# A minibinder against dephospho-CoA kinase from Mycoplasmopsis agassizii

The surface that this binder covers on the dephospho-CoA kinase of Mycoplasmopsis agassizii is largely helical, with a leucine-rich patch bordered by charged side chains and neighbouring loops. The binder has 76 residues and three helices, with a long acidic loop between the second and third. All structures and effects on binding described here are computed predictions rather than measurements.

Target sequence: MKAITGKAFSGKSYFANQLRDLGFKVLVGDEFYKSDYMANQPSYNAIKSQLGSEFVTETEVDRQKLRDWILVDLNNLDKLSKVVHPFFYEHLKSNYYDFVEIADINNKNFNFFELFSNIYVLNVNDQQRQKHIKNRNVNKSQIELFKAINRASSSKNVVNISYEERQNPEFLKQFLKK

Starting binder sequence: QRFRTRRDFYRYAYEIMGNDADFQYAFNEFFDQLNGLVFPDYDDEDGDDDFDFSNFDDEQFLLFAMKIIERYRAQQ

The two are predicted to dock like this:
């Protein structure tokens, strides 16, 4: 199973959908939670029982109430993460995909790296970085993510994929030869 | 009404908090996590999302930004 990861605005979901359109079995990041937040799914049940019944409706997790609860105390995002990440981890252990788009691969509670033979880190557009020339945050965030992945996955193939590289019309063909 | 989208909110945060690398890092990390768990319909490429900040005034934004920094620093 191969991981596609990167920071916000890196194009993870777009790239993962390109691979799916080519016929690969792909899990696109948030699709798990869209399904698992439906009534009687594991994450729905865990949110209802561990966080409270006010965070669910009869049909699904109530995302607006989760947002409001997190905005009262931002540490509630970490509580939500601890409740639902186990089900995502177990889903990946129990199901085969050619590619998995995953944002939180560097999760401290679960070794997601053990699930993947290859990890592809998508970088943000360098042109966007130049538009925000005083914004060093994007580069720091990408550098820290890549360093964390390399430290945690020393036995895995970790590959950086630049935005410019992905704009090449031949990129997908070359990528699939690897 | 300054904030129609999360992208508008990010732009305002950059204008107000400036080149504080710790704030901008913490802001992006918080919203990456929030979007993945709460707003799975977020489109990563165009930055368009359903997170509506249109009810935030400047004071509510500054309080929220301070909470993001406090959370980040507590996790270090």
């Amino acid at each position: 199973m191969k991981a596609i990861t990167g920071k916000a605005f890196s194009g993870k979901s777009y790239f993962a959908n390109q691979l799916r359109d080519l016929g690969f079995k792909v899990l696109v990041g948030d699709e798990f939670y869209k399904s698992d937040y439906m009534a009687n799914q594991p994450s729905y049940n865990a949110i209802k029982s561990q966080l409270g019944s006010e965070f669910v409706t009869e049909t699904e997790v109530d995302r607006q109430k989760l947002r409001d609860w997190i905005l009262v105390d931002l540490n509630n995002l970490d509580k939500l993460s601890k409740v639902v990440h186990p089900f995502f981890y177990e889903h990946l252990k129990s199901n085969y995909y050619d590619f998995v788009e995953i944002a939180d691969i560097n999760n401290k509670n679960f070794n997601f790296f053990e699930l993947f033979s290859n990890i592809y880190v998508l970088n943000v557009n360098d042109q966007q970085r130049q538009k925000h020339i005083k914004n060093r945050n994007v580069n720091k965030s990408q550098i820290e993510l890549f360093k964390a992945i390399n430290r945690a996955s020393s036995s895995k193939n970790v590959v950086n994929i630049s935005y410019e590289e992905r704009q090449n019309p031949e990129f997908l063909k070359q990528f699939l030869k690897k | 009404q300054r904030f129609r989208t999360r992208r508008d909110f990010y732009r305002y945060a950059y204008e107000i908090m400036g080149n504080d690398a710790d704030f901008q890092y913490a802001f992006n990390e918080f919203f990456d996590q929030l979007n993945g768990l709460v707003f799975p319909d977020y489109d990563d490429e165009d930055g368009d999302d359903d997170f509506d900040f249109s009810n935030f005034d400047d004071e509510q934004f500054l309080l929220f930004a301070m909470k993001i920094i406090e959370r980040y620093r507590a996790q270090q």

Initially, the binder's second and third helices rest against the target's Ile70, Leu71, Leu74 and Leu77, while its long loop reaches the target's Lys34, Arg63 and Arg67. Each candidate is built from, and compared with, the best design so far.

## D43E and I68M

The first candidate combines D43E with I68M and is predicted to bind better. Binder loop position 43 has no stable target contact in either form, and Met68 in the third helix lies against the target's Leu74, as isoleucine did. The binder shifts, bringing its Asn28, Glu29 and Phe56 to the target's Phe9, Ala8 and Arg67, respectively, while some other contacts lapse. This repositioning may explain the gain, although neither change can be credited alone. Both are carried forward.

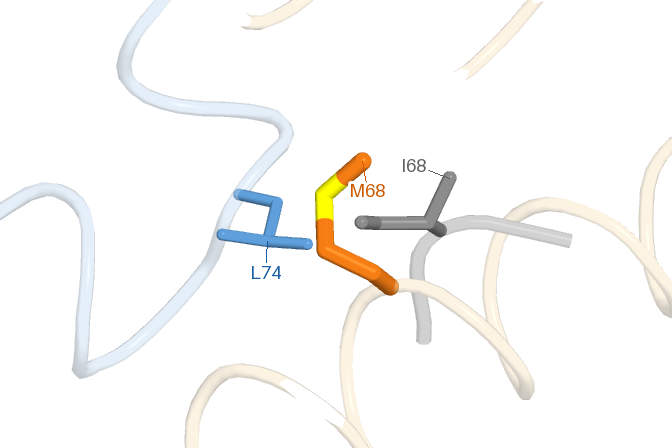
I68M beside the target's Leu74, with the old side chain in gray, the new one in orange and the target in blue. Throughout, dashed lines are the polar contacts of just the one model drawn; some don't hold up in repeat predictions, and the text doesn't count them.

## Q33M and D41Q

With Q33M and D41Q, predicted affinity is lower. Met33 in the binder's second helix engages the target's Leu77 more fully than glutamine did, but Gln41 in the binder's loop loses aspartate's salt bridge to target Lys34, and the pose moves. The lost charge pair may outweigh the added packing. Neither change is kept.

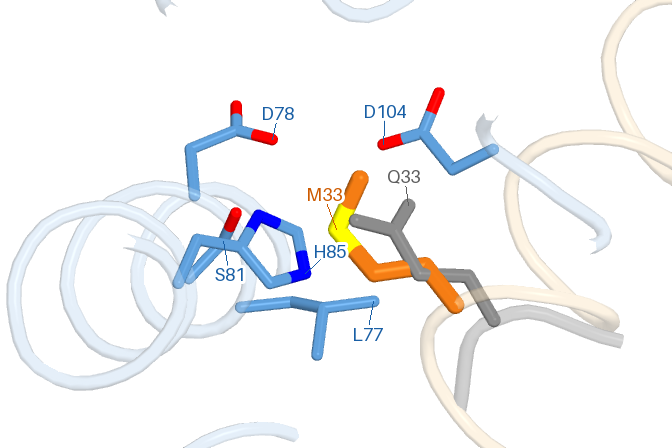
Q33M with target residues Leu77, Asp78 and Ser81.

## Q33R

Q33R outperforms the best design so far in silico and is retained. Where glutamine only grazed the target's Leu77, the binder's Arg33 lies against it and forms a salt bridge with target Asp78. Arginine plausibly suits this boundary, offering a hydrocarbon stem to the leucine and a positive tip to the aspartate.

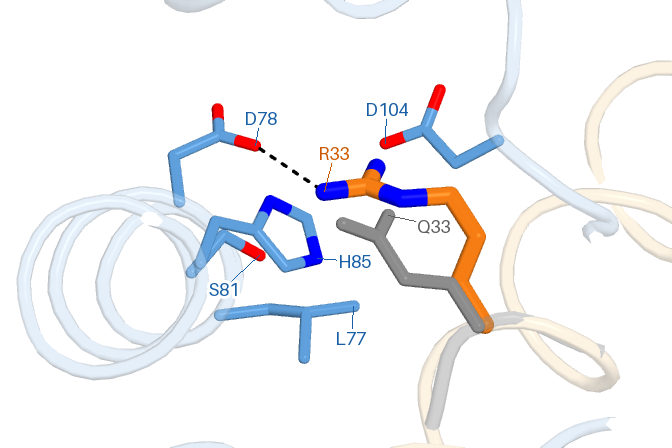
Q33R with target residues Leu77, Asp78 and Ser81.

## Y10K

Y10K, in the first helix, is predicted to be beneficial and joins the design. Neither side chain contacts the target persistently. Elsewhere, binder Arg71 gains a salt bridge to target Asp78, while hydrogen bonds to the target's Arg63 and Asp68 disappear. The contacts offer no direct explanation for the gain.

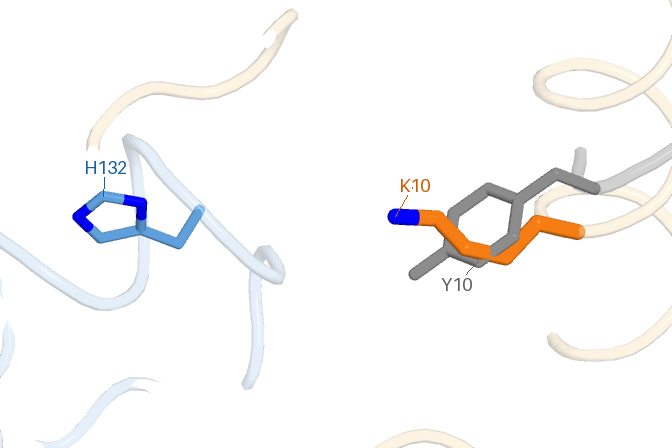
Y10K and the target's His132.

## F51Y and D58S

The modelled interface deteriorates sharply with F51Y and D58S, and both are discarded. In the binder's loop, Phe51 meets the target's Phe9, whereas Tyr51 finds no lasting partner. Binder position 58, in the third helix, has none before or after. The pose also shifts, and the effects of the two changes cannot be separated.

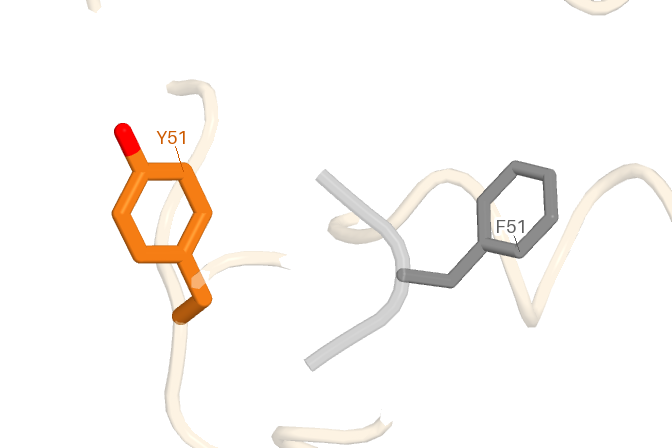
F51Y, with the old binder superimposed on the new pose and no target residue close enough to draw.

## D32N

The D32N candidate is predicted to bind far worse and is set aside. Asp32 in the binder's second helix sits against the target's Ala8, but in a shifted pose asparagine only brushes target Gly6, Ala8, Lys12 and Ala103. Binder Glu29 also loses its hydrogen bond to that loop. Since aspartate and asparagine are similar in size, the negative charge may help position the helix near the target's lysines.

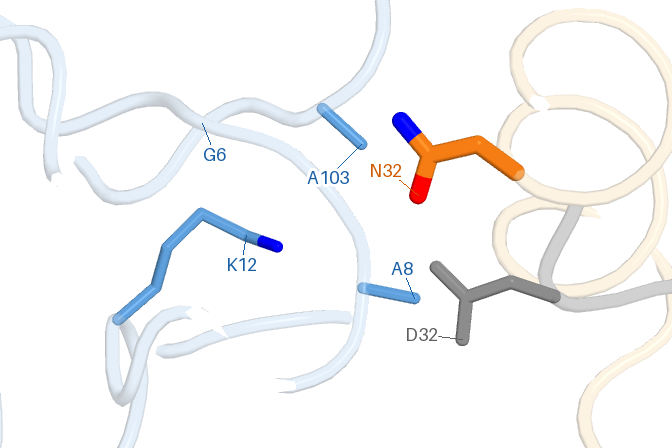
D32N among target residues Gly6, Ala8, Lys12 and Ala103.

## N28D

Predicted affinity is much lower with N28D, which is not retained. The binder's Asn28 rests on the target's Phe9, while aspartate gives this up for a marginal contact with target Lys7. Neighbouring binder Glu29 loses its hold on the same loop. A carboxylate, which is costly to remove from water, probably suits the aromatic surface less than a neutral amide does.

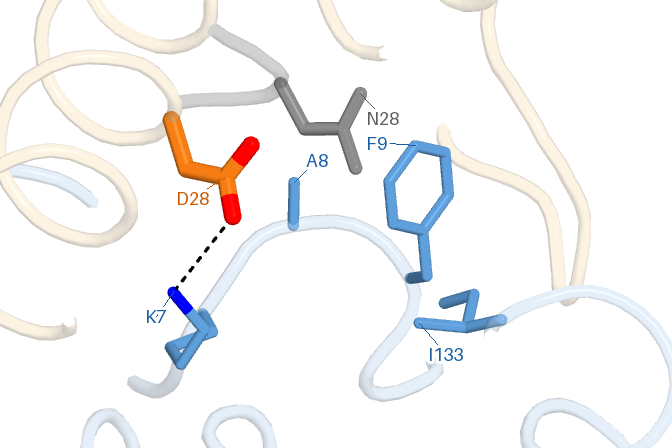
N28D with target residues Lys7, Ala8, Phe9 and Ile133.

## N19D

N19D, between the first two helices, is predicted to be strongly deleterious and is dropped. Neither residue has a stable target contact, yet the binder moves, separating its Tyr25 from target Ser141 and its Gln60 from target Arg67. Local contacts do not explain this response.

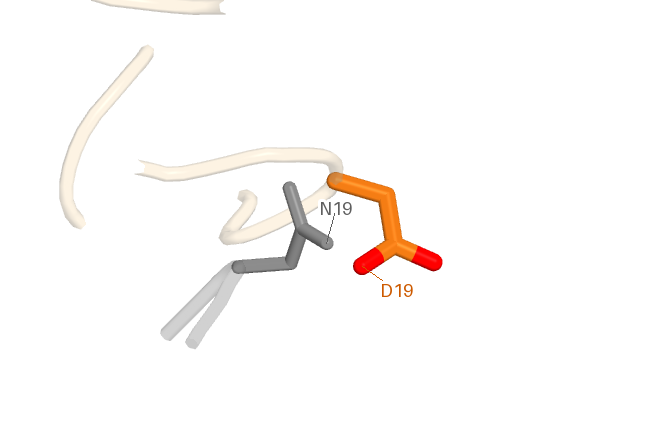
N19D, with no target residue near enough to show.

## Y14R

Y14R underperforms in silico, so tyrosine stays. In the best design so far, this first-helix position has no persistent target contact, and arginine adds none. Binder Tyr25 parts from the target's Ser141, but the cause of the decline remains unclear.

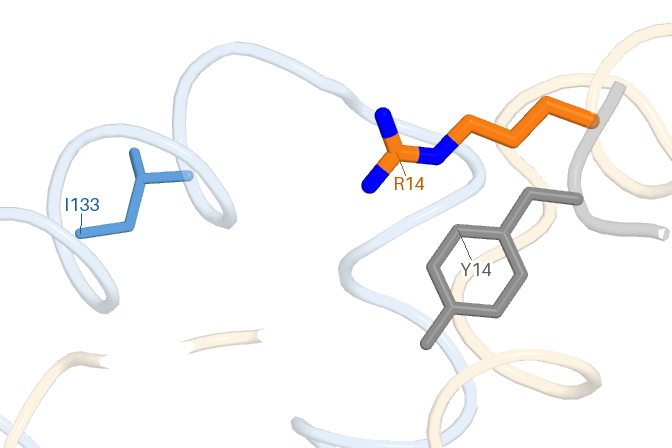
Y14R and the target's Ile133.

## D48E and M68L

Together, D48E and M68L give a much lower predicted affinity and are rejected. Binder loop position 48 stays unengaged, and Leu68 meets the target's Leu74 as methionine did. However, the binder's Gln60 leaves target Leu71, and its Lys67 loses a hydrogen bond to the backbone of target Val72. Leucine might seat the third helix differently, but its effect is not isolated.

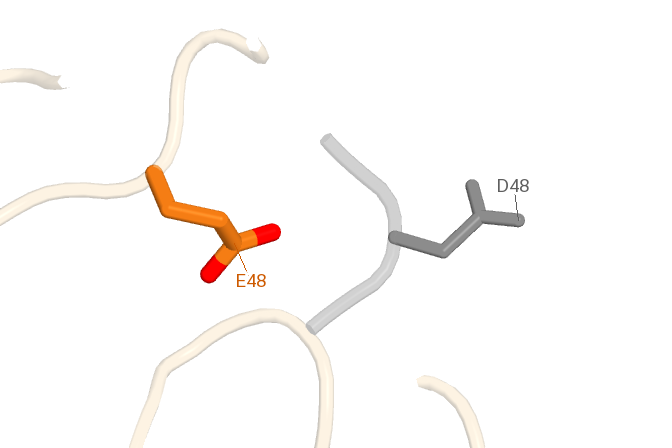
D48E, with the old binder overlaid on the new pose and no target residue within drawing range.

## F39S

With F39S, the modelled interface deteriorates greatly, and phenylalanine is kept. In the binder's loop, Phe39 lies against the target's Arg63 and Arg67. Serine instead hydrogen-bonds to target Asp30 and, through its backbone, to Arg63. The pose shifts, and binder Pro40 leaves the target's Tyr33 and Lys34. The new polar bonds apparently cannot replace a broad ring laid against the arginines.

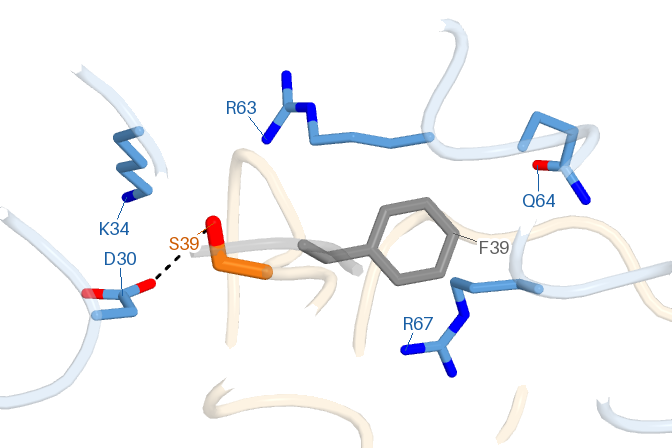
F39S with target residues Asp30, Lys34, Arg63 and Arg67.

## F64L

The candidate carrying F64L is predicted to bind much worse and is discarded. Phe64 in the binder's third helix spans the target's Leu71 and Leu74, whereas leucine reaches only Leu71 and the pose changes. The smaller side chain seems unable to cover this hydrophobic patch.

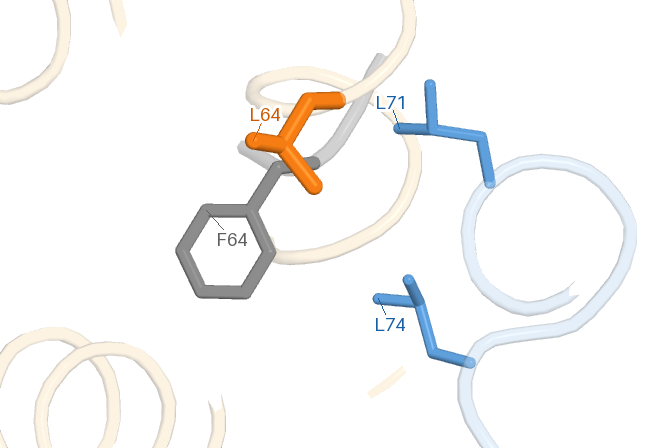
F64L beside the target's Leu71 and Leu74.

## N55E

N55E underperforms by a wide margin in silico and is not adopted. The backbone of binder Asn55 hydrogen-bonds to the target's Arg67, which Glu55 scarcely reaches. The binder's Phe56 and Gln60 also lose contacts. Because the lost bond involves the backbone, asparagine may act by supporting the loop's shape.

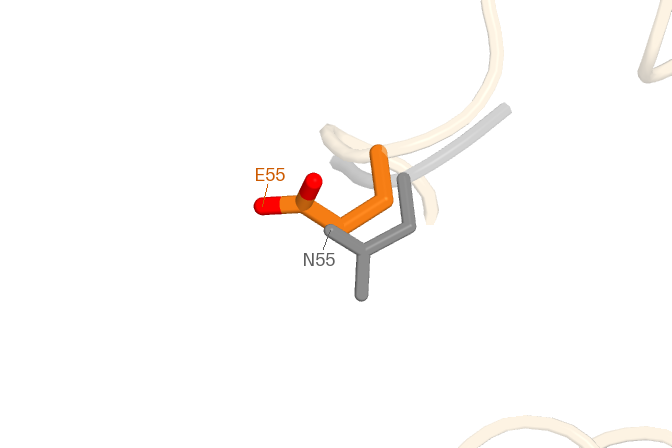
N55E, with no target residue close enough to include.

## N19D and F64L

Combining N19D with F64L is predicted to be highly deleterious, as each is alone, and the pair is dropped. Binder Asp19 now grazes the target's Lys134, but binder Leu64 again misses target Leu74. The binder's Glu29 also detaches from target Lys7 and Ala8. Neither change appears to rescue the other.

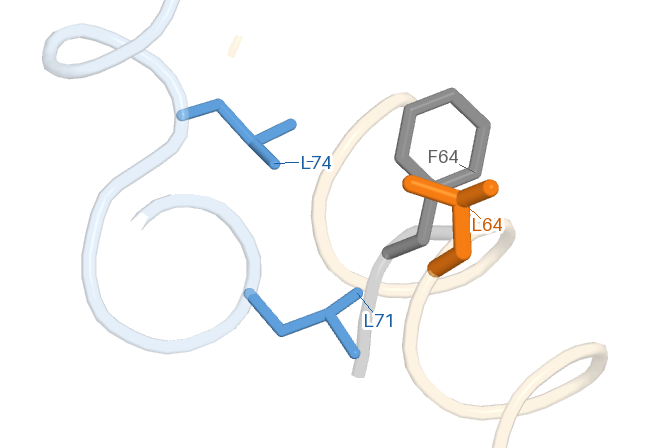
F64L in the paired candidate, with the target's Leu71 and Leu74.

## Y25H

Predicted affinity is far lower after Y25H, so tyrosine remains. Tyr25 in the binder's second helix touches both Lys7 and Ser141 of the target, while histidine keeps only Ser141. The pose shifts, and binder Glu29 loses its hydrogen bond to the backbone of target Ala8. The larger ring may be needed to bridge these two target segments.

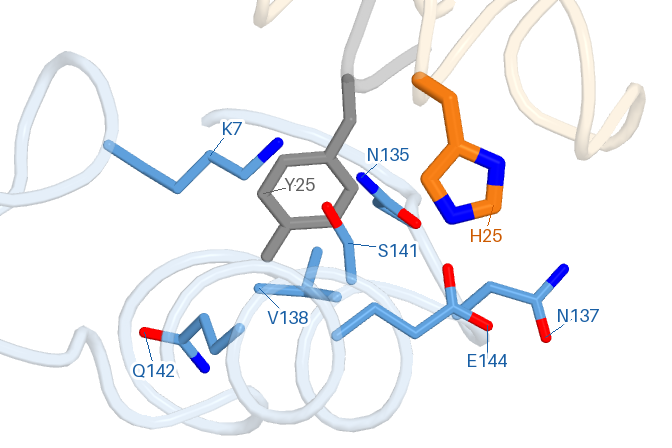
Y25H with target residues including Lys7, Asn137 and Ser141.

## F51A

F51A is predicted to be roughly neutral, and the best design so far stands. Alanine loses the binder loop's contact with the target's Phe9, and some packing on target Lys7 and Ala8 also lapses. The ring therefore seems dispensable, suggesting that loss of its contact does not by itself explain the result for F51Y with D58S.

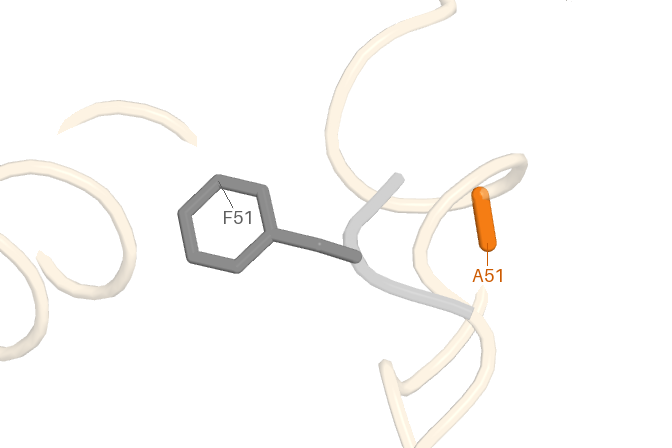
F51A, with the old binder placed on the new pose and no target residue near enough to draw.

## D32N and F39L

The candidate with D32N and F39L is predicted to bind far worse and is rejected. Binder Asn32 keeps its contact with target Ala8 here, but Leu39 only skims the target's Asp30, Arg63 and Arg67. As the pose shifts, binder Pro40 again leaves target Tyr33 and Lys34. This resembles F39S, although D32N alone is damaging enough that leucine's share is uncertain.

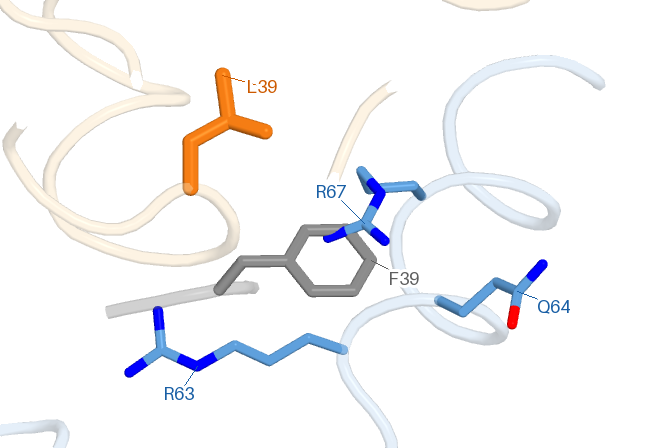
F39L with target residues Arg63, Gln64 and Arg67.

## The design with Y10K, Q33R, D43E and I68M

The best design overall carries Y10K, Q33R, D43E and I68M, and is predicted to bind far better than the starting design, with a confidently modelled interface.

Final binder sequence: QRFRTRRDFKRYAYEIMGNDADFQYAFNEFFDRLNGLVFPDYEDEDGDDDFDFSNFDDEQFLLFAMKMIERYRAQQ

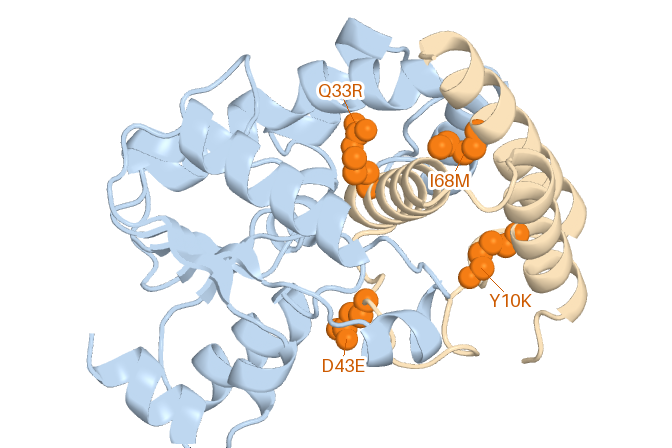
The whole final complex, with the target in pale blue, the binder in pale orange and side chains that differ from the start as orange spheres.

The predictions favor a binder that covers the target's leucine-rich patch with bulky nonpolar side chains, here Phe30, Leu34, Leu37, Phe64 and Met68. At the edge of the patch, they favor arginine at binder position 33, which joins binder Arg71 in pairing with the target's Asp78. In the binder's loop, the preferred arrangement has aromatic Phe39 against the target's Arg63 and Arg67, supported by binder Pro40, Asp41 and Asn55. Facing the target's loop from Lys7 to Phe9, the binder fares best with a large ring at Tyr25, a neutral amide at Asn28 and a carboxylate at Asp32, alongside Glu29's hydrogen bond to the target backbone.

The predictions argue against shrinking the rings at binder positions 25, 39 and 64, neutralizing position 32, or adding negative charge at 19, 28 or 55, despite the target's many basic residues. They also favor lysine over tyrosine at binder position 10 and tyrosine over arginine at 14, while tolerating alanine at 51, so direct contact alone is an incomplete guide to which side chains matter.